The site on this SnoaL-like protein from Actinomycetes posed a problem of mixed chemistry. It consisted mostly of loops rich in proline and other nonpolar residues, next to exposed phenylalanines on a helix, with charged groups among them. A binder had to cover the greasy surface while accommodating those charges and the loops' polar backbone.

Target sequence: MAGLEKIEYFDDRYTKARAALGGSLPSAEQISDIFERWFTALNTHDTDTLLTLVTDDIVVEDPSMMGRNSRGHDDFRLFSEITYTAFPDMRFEATTAPLIALDGNRIVVPWRGTATFTGYIDRWPPENPAPRVDGTGKQWTLEGTDTYEFRGGLISWWRISFDFFDMSQQVGLLPGGDA

Starting 74-residue minibinder: RERLRRFVEQLRRFAEYLKEEYRSRTGEEIDFDFRFRRRRGNTITVPEDDLDDLDDYDDDDIESVQFHYRRRRR

Predicted starting complex, target first:
């Protein structure tokens, strides 16, 4: 809820910037509704709702997916399910109002997230799934940014950016997280 | 045998991804030991270089794996 409140406070600033830039981003009302539903669904692990907010040809990029981007609804669902299986308590909040690129076509949302690696990872990549890798029981806290593009009022591109080295250290897959 | 061979292949890929991340950020090397939970027996620990030893196990005997890093000697 706190992150959603920050998004709402920035709606007037977004409206002024959008008008000045003349790009193709959604209206203030649309983007506020999209992100309220988006962060709610992310934090309730509601993949069905997330899928209603993205295009049929959605592209998701994530540093933890070893260069294999998720494309389309089937990949998106798998990416979402893998992530929530690994991190059953994962949550995110926006830390500022959305940032608008000067091309008027992209939105950046800085965030803070937390999770505990209590689950497991399997099923990735889908063409040759890995065996079950058990979680370590360790927590991560990260700050990152997500970049979004939109088409027809839906998210068409979602780039998740965070320090994968830092995450890996915190959850005990790489040295240095405890010391 | 075919499933277990693919299993080992994916473990090596994930381990290499982590090792490259560590190398690129620190300039140092690490290796992994893999602790396998078994359906029919005690847990076994296999160094990364010995993963072909899993050929001695039935495909469905390995339930899951944990990664345990090991720093190389200086």
């Amino acid at each position: 809820m706190a992150g959603l409140e920050k998004i709402e406070y920035f709606d007037d600033r977004y409206t002024k910037a959008r008008a000045a830039l003349g790009g193709s981003l959604p209206s203030a009302e649309q983007i506020s509704d999209i992100f309220e539903r988006w962060f709610t669904a992310l934090n309730t692990h509601d993949t069905d709702t997330l899928l209603t907010l993205v295009t049929d040809d959605i592209v998701v990029e994530d540093p933890s997916m070893m260069g294999r981007n998720s494309r389309g609804h089937d990949d998106f669902r798998l990416f979402s399910e893998i992530t929530y299986t690994a991190f059953p308590d994962m949550r995110f909040e926006a830390t500022t109002a959305p940032l608008i690129a000067l091309d008027g076509n992209r939105i950046v949302v800085p965030w803070r997230g937390t999770a505990t690696f209590t689950g497991y990872i399997d099923r990735w990549p889908p063409e040759n799934p890995a065996p079950r890798v058990d979680g370590t029981g360790k927590q991560w806290t990260l700050e990152g940014t997500d970049t979004y593009e939109f088409r027809g009022g839906l998210i068409s591109w979602w780039r998740i950016s965070f320090d994968f080295f830092d995450m890996s250290q915190q959850v005990g897959l790489l040295p240095g997280g405890d010391a | 045998r075919e499933r277990l061979r693919r299993f080992v292949e994916q473990l090596r890929r994930f381990a290499e991804y982590l090792k490259e991340e560590y190398r690129s950020r620190t300039g140092e090397e690490i290796d992994f030991d893999f602790r396998f939970r078994r359906r029919r027996g005690n847990t076994i620990t296999v160094p990364e270089d010995d993963l072909d030893d899993l050929d001695d196990y039935d495909d469905d005997d390995i339930e899951s794996v944990q990664f345990h890093y090991r720093r190389r000697r200086r």

All structures and binding outcomes described here came from computation, not from experiment. A script chose the substitutions, and each mutant was built on and compared with the current lead, initially the starting design.

The first mutant had leucine in place of Phe14, phenylalanine in place of Tyr22 and proline in place of Ser64. Phe14 had rested on target Met66 and Val133, and Tyr22 on target Phe165, Leu174 and Pro175; Ser64 had hydrogen-bonded to target Asp134. Predicted binding was greatly reduced, and no reliable bound arrangement emerged. Proline lacks both a hydroxyl and a backbone NH and may have disturbed the binder's third strand, although the other substitutions could have contributed.

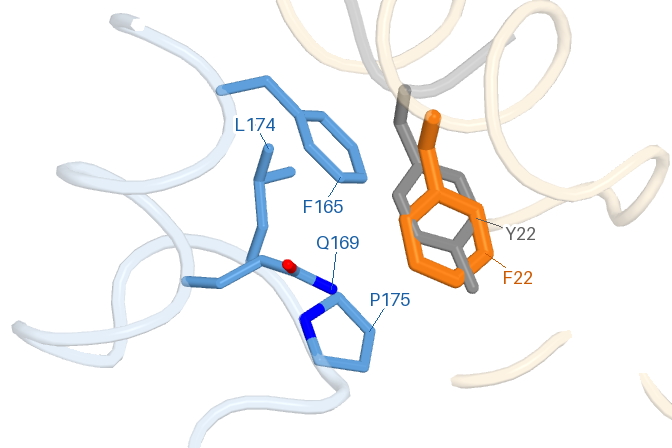
Phenylalanine in place of binder Tyr22, near target Phe165, Leu174 and Pro175, with the old side chain gray, the new one orange and target residues blue. The close-ups each come from a single predicted structure, whose polar contacts are dashed; the text goes by what most predictions agree on, which may be fewer bonds.

Aspartate in place of Glu9, which grazed target Asn128, was paired with phenylalanine in place of Leu18, which lay against target Phe164, Leu173 and Leu174. The modelled interface deteriorated sharply. Phe18 reached target Ser168 but left Leu173, while binder Tyr17, Glu21 and Tyr22 lost interactions. The ring was probably too bulky, displacing its neighbours on the first helix.

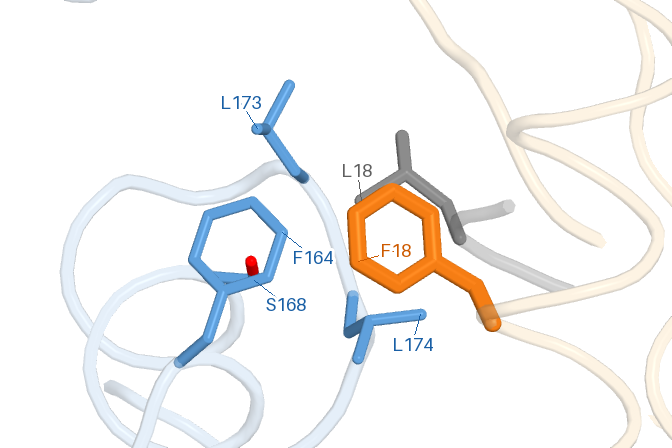
Phenylalanine in place of binder Leu18, with target Phe164, Ser168, Leu173 and Leu174.

Next came leucine in place of Phe7, glutamate in place of Gln10 and glutamine in place of Glu63. The original residues had met, respectively, target Pro131, target Asn128 and Ala130, and the fringe of target Arg132. Predicted binding was essentially unchanged. Leu7 still covered Pro131, apparently an adequate nonpolar replacement, and Glu10 added a hydrogen bond to Asn128 without evident benefit.

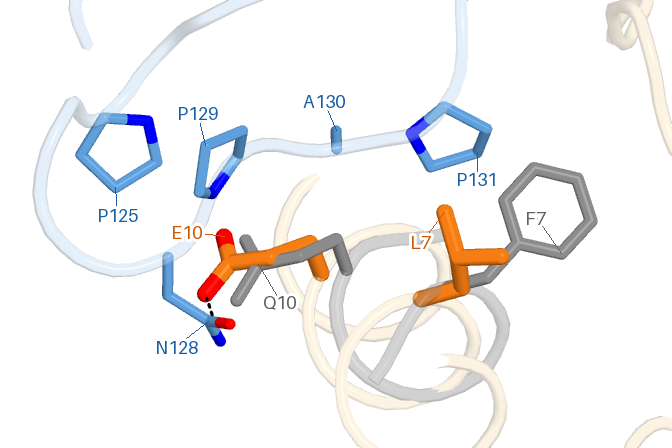
Glutamate in place of binder Gln10 and leucine in place of Phe7, beside target Asn128, Ala130 and Pro131.

Leucine in place of Phe7, over target Pro131, was also combined with histidine in place of Tyr17, which had hydrogen-bonded to the backbone of target Pro63 and leaned on Met66 and Phe164. Predicted affinity stayed about level. His17 preserved the packing without the hydrogen bond, suggesting that the bond was dispensable.

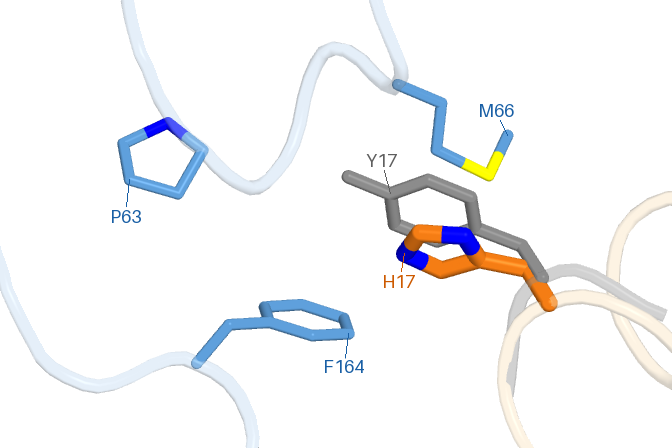
Histidine in place of binder Tyr17, with target Pro63, Met66 and Phe164.

Another mutant carried tyrosine in place of Phe7, glutamine in place of Glu21 and arginine in place of Glu63. Phe7 had covered target Pro131, Glu21 had lain on target Phe164 and Phe165 near Asp163, and Glu63 had brushed target Arg132. Predicted affinity increased, and this became the current lead. Tyr7 extended onto target Pro129 and Ala130, Gln21 retained Phe164, and Arg63 remained peripheral. Removing the repulsion from Asp163 and covering more of the loop were both plausible causes.

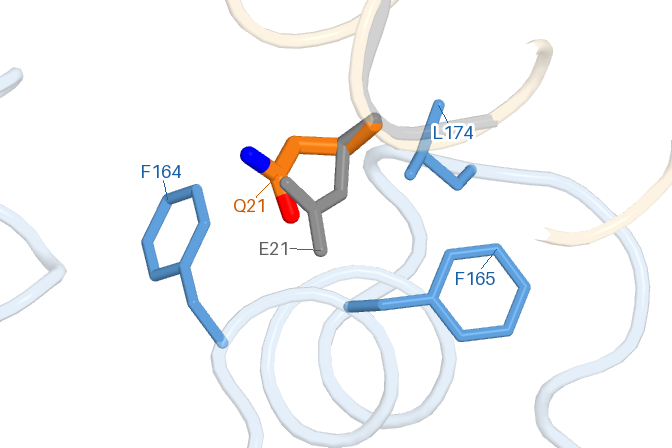
Glutamine in place of binder Glu21, near target Phe164, Phe165 and Leu174.

Phenylalanine in place of Tyr17 was tested with aspartate in place of Glu20 and isoleucine in place of Gln66. Tyr17 had engaged target Pro63, Met66 and Phe164, Glu20 had no persistent partner, and Gln66 skimmed target Asp134. The prediction showed no appreciable change. Phe17 kept Met66 and Phe164, again implying that the ring mattered more than the hydroxyl, while binder Leu18 slipped off target Leu173 and Leu174.

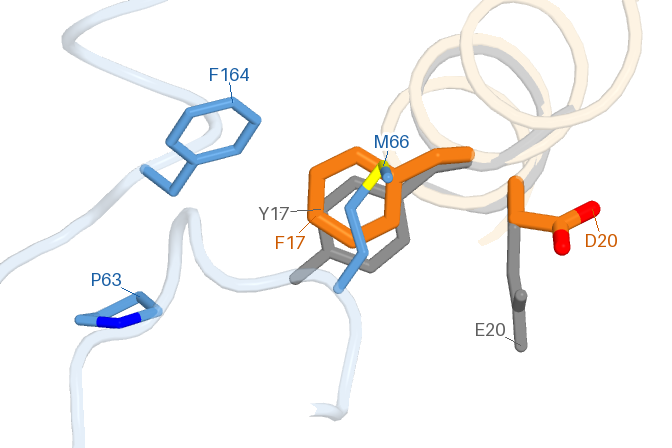
Phenylalanine in place of binder Tyr17 and aspartate in place of Glu20, with target Pro63, Met66 and Phe164.

Phenylalanine in place of Tyr17, at the same target patch, then accompanied valine in place of Ile30, which touched target Pro175, and isoleucine in place of Val46, which lay off the interface. This mutant came out ahead in the prediction and was carried forward. Phe17 and Val30 preserved their predecessors' packing, and binder Tyr69 gained target Gly172. Since Phe17 had just appeared in a neutral mutant, subtler adjustments of the binder's strands may have helped.

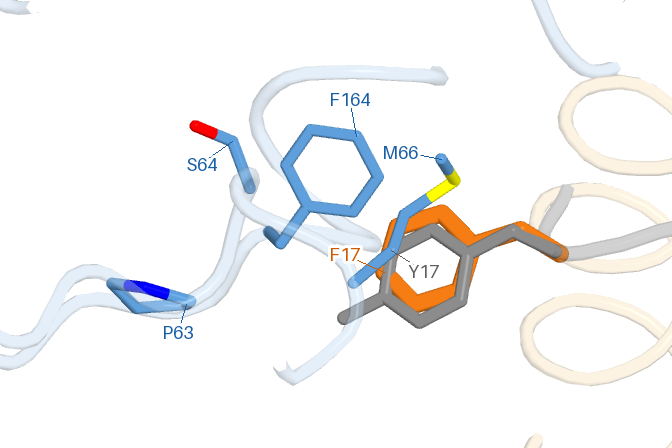
Phenylalanine in place of binder Tyr17, beside target Pro63, Ser64, Met66 and Phe164.

The following mutant had arginine in place of Glu9, isoleucine in place of Phe67 and aspartate in place of Arg71. The outgoing residues had grazed target Asn128, covered target Val133 and touched target Pro175, respectively. The modelled interface was about as good as before. Ile67 maintained the Val133 contact, whereas Arg9 and Asp71 had no lasting partners, so an aromatic ring seemed unnecessary at position 67.

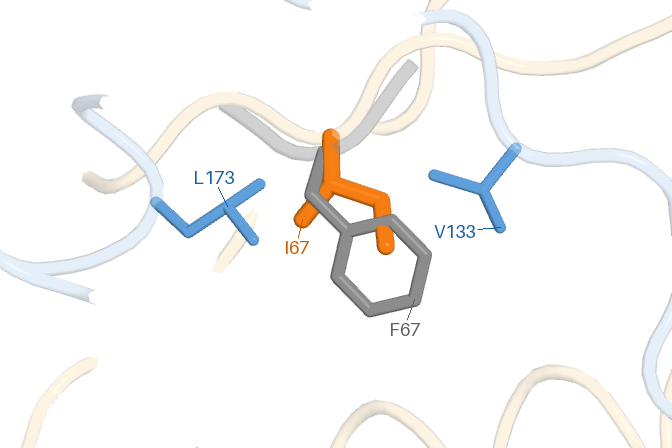
Isoleucine in place of binder Phe67, with target Val133 and Leu173.

Phenylalanine in place of Arg13, leucine in place of Val65 and phenylalanine in place of Tyr69 were introduced together. Arg13 had barely reached target Met66, Val65 had touched target Val133 and paired with the backbone of Arg132 and Asp134, and Tyr69 had spanned target Gly172 through Pro175. Predicted affinity decreased greatly. Phe13 settled on Met66, Leu65 kept the backbone pairing but traded Val133 for Pro131, and Phe69 lost Gly172. Either a poorer strand fit or the missing hydroxyl could have been responsible.

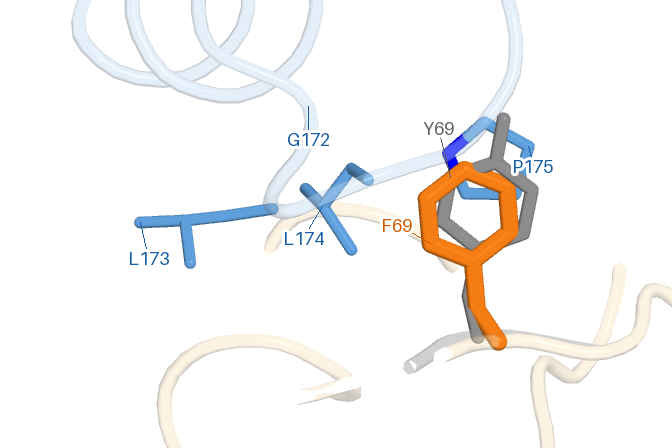
Phenylalanine in place of binder Tyr69, against target Gly172, Leu173, Leu174 and Pro175.

Valine in place of Tyr22, which covered target Phe165, Leu174 and Pro175, came with lysine in place of Arg37, the salt-bridge partner of target Asp134. This mutant fell far behind in the prediction. Lys37 preserved the salt bridge, but Val22 did not reach Pro175, and binder Leu18 and Thr26 lost target Leu174 and Phe165, respectively. Valine was probably too small for this broad nonpolar patch.

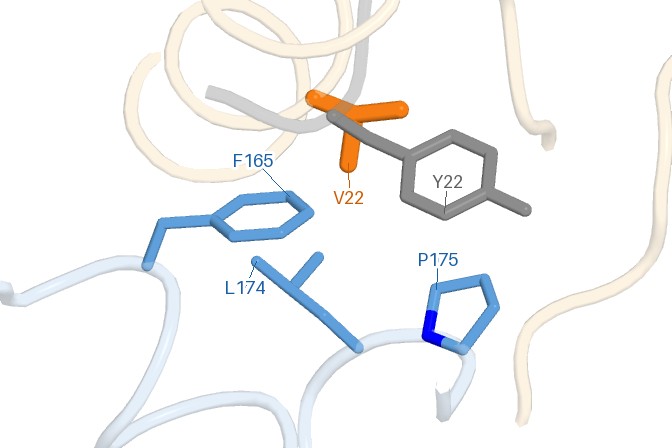
Valine in place of binder Tyr22, with target Phe165, Leu174 and Pro175.

Isoleucine in place of Ser64, which touched target Arg132 and hydrogen-bonded to Asp134, was combined with phenylalanine in place of Tyr69, on target Gly172 through Pro175. Predicted binding was severely reduced. Ile64 could not supply the hydrogen bond, binder Arg37 lost its salt bridge, and Phe69 again lacked Gly172. Stripping the acidic Asp134 of its side-chain partners was a likely cost.

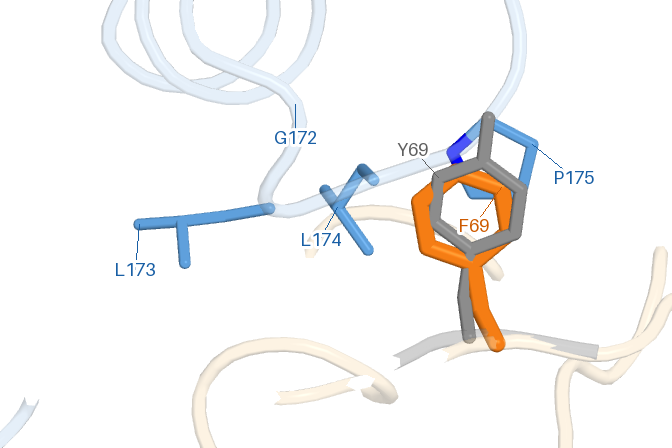
Phenylalanine in place of binder Tyr69, near target Gly172, Leu173, Leu174 and Pro175.

A further mutant placed glutamate in place of Arg25 and tryptophan in place of Phe32. Arg25 had formed a salt bridge with target Asp163 and lain on Phe165, while Phe32 only skirted target Leu173 and Leu174. The modelled interface deteriorated markedly. Glu25 kept Phe165 but lost the salt bridge, and Trp32 pressed on Leu174. Charge reversal was the readiest explanation, though tryptophan's bulk may also have mattered.

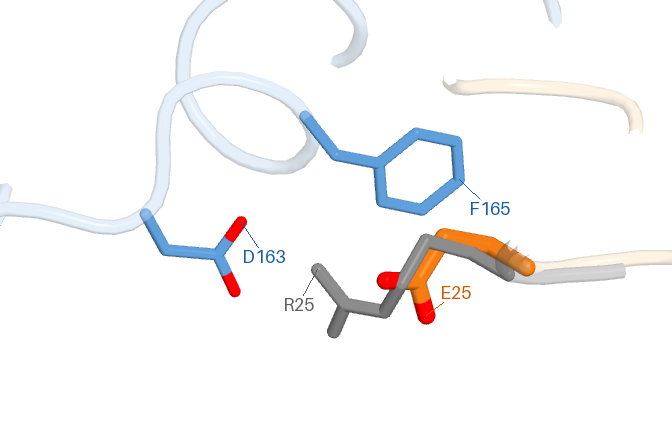
Glutamate in place of binder Arg25, with target Asp163 and Phe165.

Tryptophan in place of Gln21, glutamate in place of Gln66 and glutamate in place of Tyr69 followed. Gln21 had touched target Phe164, Gln66 had bordered target Asp134 and Gly135, and Tyr69 had covered target Gly172 through Pro175. The combination was expected to reduce affinity. Trp21 added target Pro63 and Phe165, but Glu66 brought negative charge near Asp134, and Glu69 retained only Pro175. Repulsion and lost nonpolar cover presumably outweighed any gain.

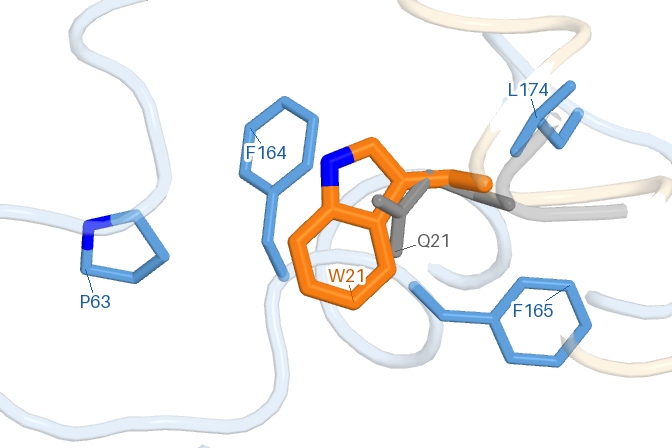
Tryptophan in place of binder Gln21, among target Pro63, Phe164, Phe165 and Leu174.

Leucine in place of Asp55, a second-helix residue without steady target contact, joined isoleucine in place of Phe67, which sat on target Val133. Predicted binding was improved, making this the current lead. Ile67 stayed on Val133 and Leu55 remained off the interface, so the contacts did not explain the gain. Leucine might have stabilized the binder's own helix.

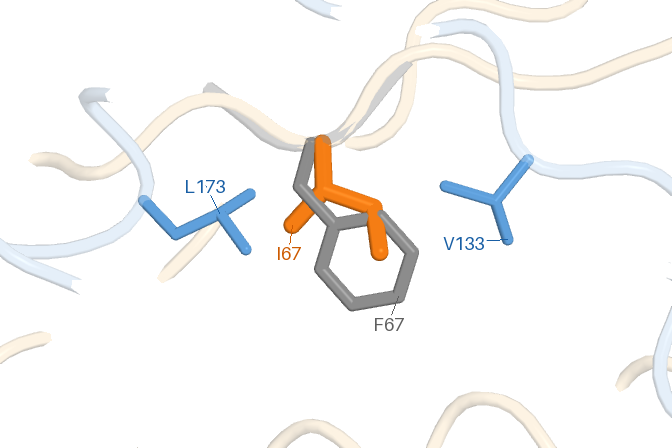
Isoleucine in place of binder Phe67, beside target Val133 and Leu173.

Leucine in place of Tyr7, glutamate in place of Gln10 and phenylalanine in place of Leu18 were then combined. Tyr7 had covered target Ala130 and Pro131, Gln10 had hydrogen-bonded to the backbone of target Asn128, and Leu18 had met target Phe164 and Leu174. Predicted affinity dropped steeply. Leu7 kept only Pro131, Glu10 barely reached the loop, and Phe18 again extended to target Ser168 as binder Gln21 lost Phe164. Crowding at position 18 fitted both mutants bearing this ring, although the loosened loop contacts may have added to the loss.

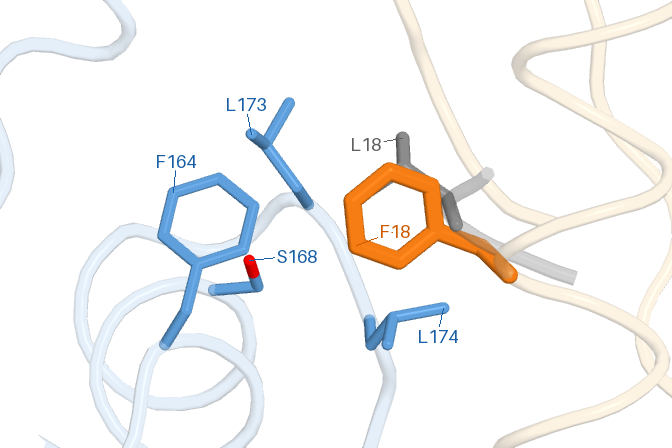
Phenylalanine in place of binder Leu18, near target Phe164, Ser168, Leu173 and Leu174.

Leucine in place of Tyr7, on target Ala130 and Pro131, was also paired with phenylalanine in place of Tyr69, on target Gly172 through Pro175. The mutant came out far behind in the prediction. Leu7 lost Ala130, but Phe69 kept all of tyrosine's contacts, including Gly172. Every Phe69 mutant had fared badly, which hinted at a role for the hydroxyl, yet the substitution was never tested alone and the contacts revealed no consistent mechanism.

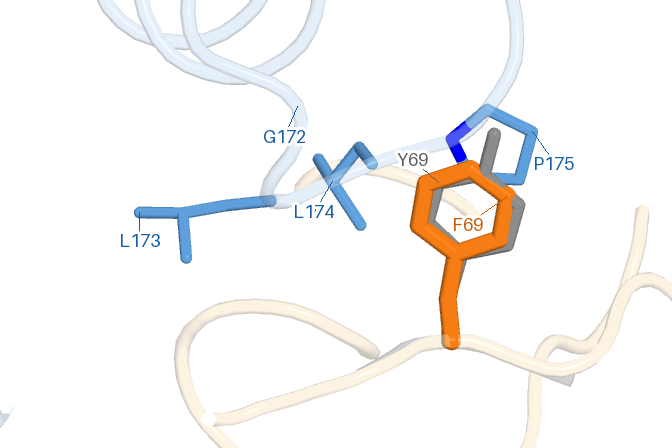
Phenylalanine in place of binder Tyr69, with target Gly172, Leu173, Leu174 and Pro175.

The best design overall was the lead carrying Tyr7, Phe17, Gln21, Val30, Ile46, Leu55, Arg63 and Ile67. Its interface was confidently modelled, and its predicted binding was greatly improved over the start.

Final sequence: RERLRRYVEQLRRFAEFLKEQYRSRTGEEVDFDFRFRRRRGNTITIPEDDLDDLLDYDDDDIRSVQIHYRRRRR

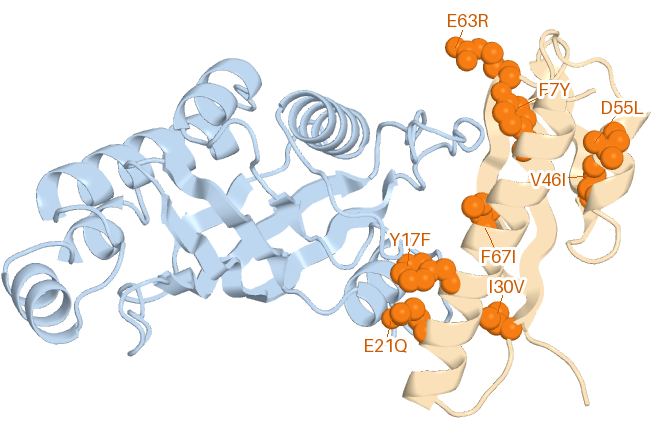
The final complex, with the target pale blue, the binder pale orange and side chains that differ from the start as orange spheres.

For this target, the predictions favored nonpolar cover bordered by matched polar partners, though every inference rested on combined substitutions. On the binder's first helix, they favored tyrosine at 7 over target Ala130 and Pro131, rings at 14 and 17 against target Met66, leucine at 18 against target Phe164, and tyrosine at 22 across target Phe165, Leu174 and Pro175. On the third strand, they favored valine at 65 pairing with the target backbone, isoleucine or phenylalanine at 67 on target Val133, and tyrosine at 69 along target Gly172 through Pro175. Target Asp163 was best served by binder Arg25 and a neutral residue at 21, and target Asp134 by binder Arg37 and Ser64. The predictions argued against acidic side chains near either aspartate, a ring at 18, a small residue at 22, loss of the serine at 64 and replacement of the tyrosine at 69.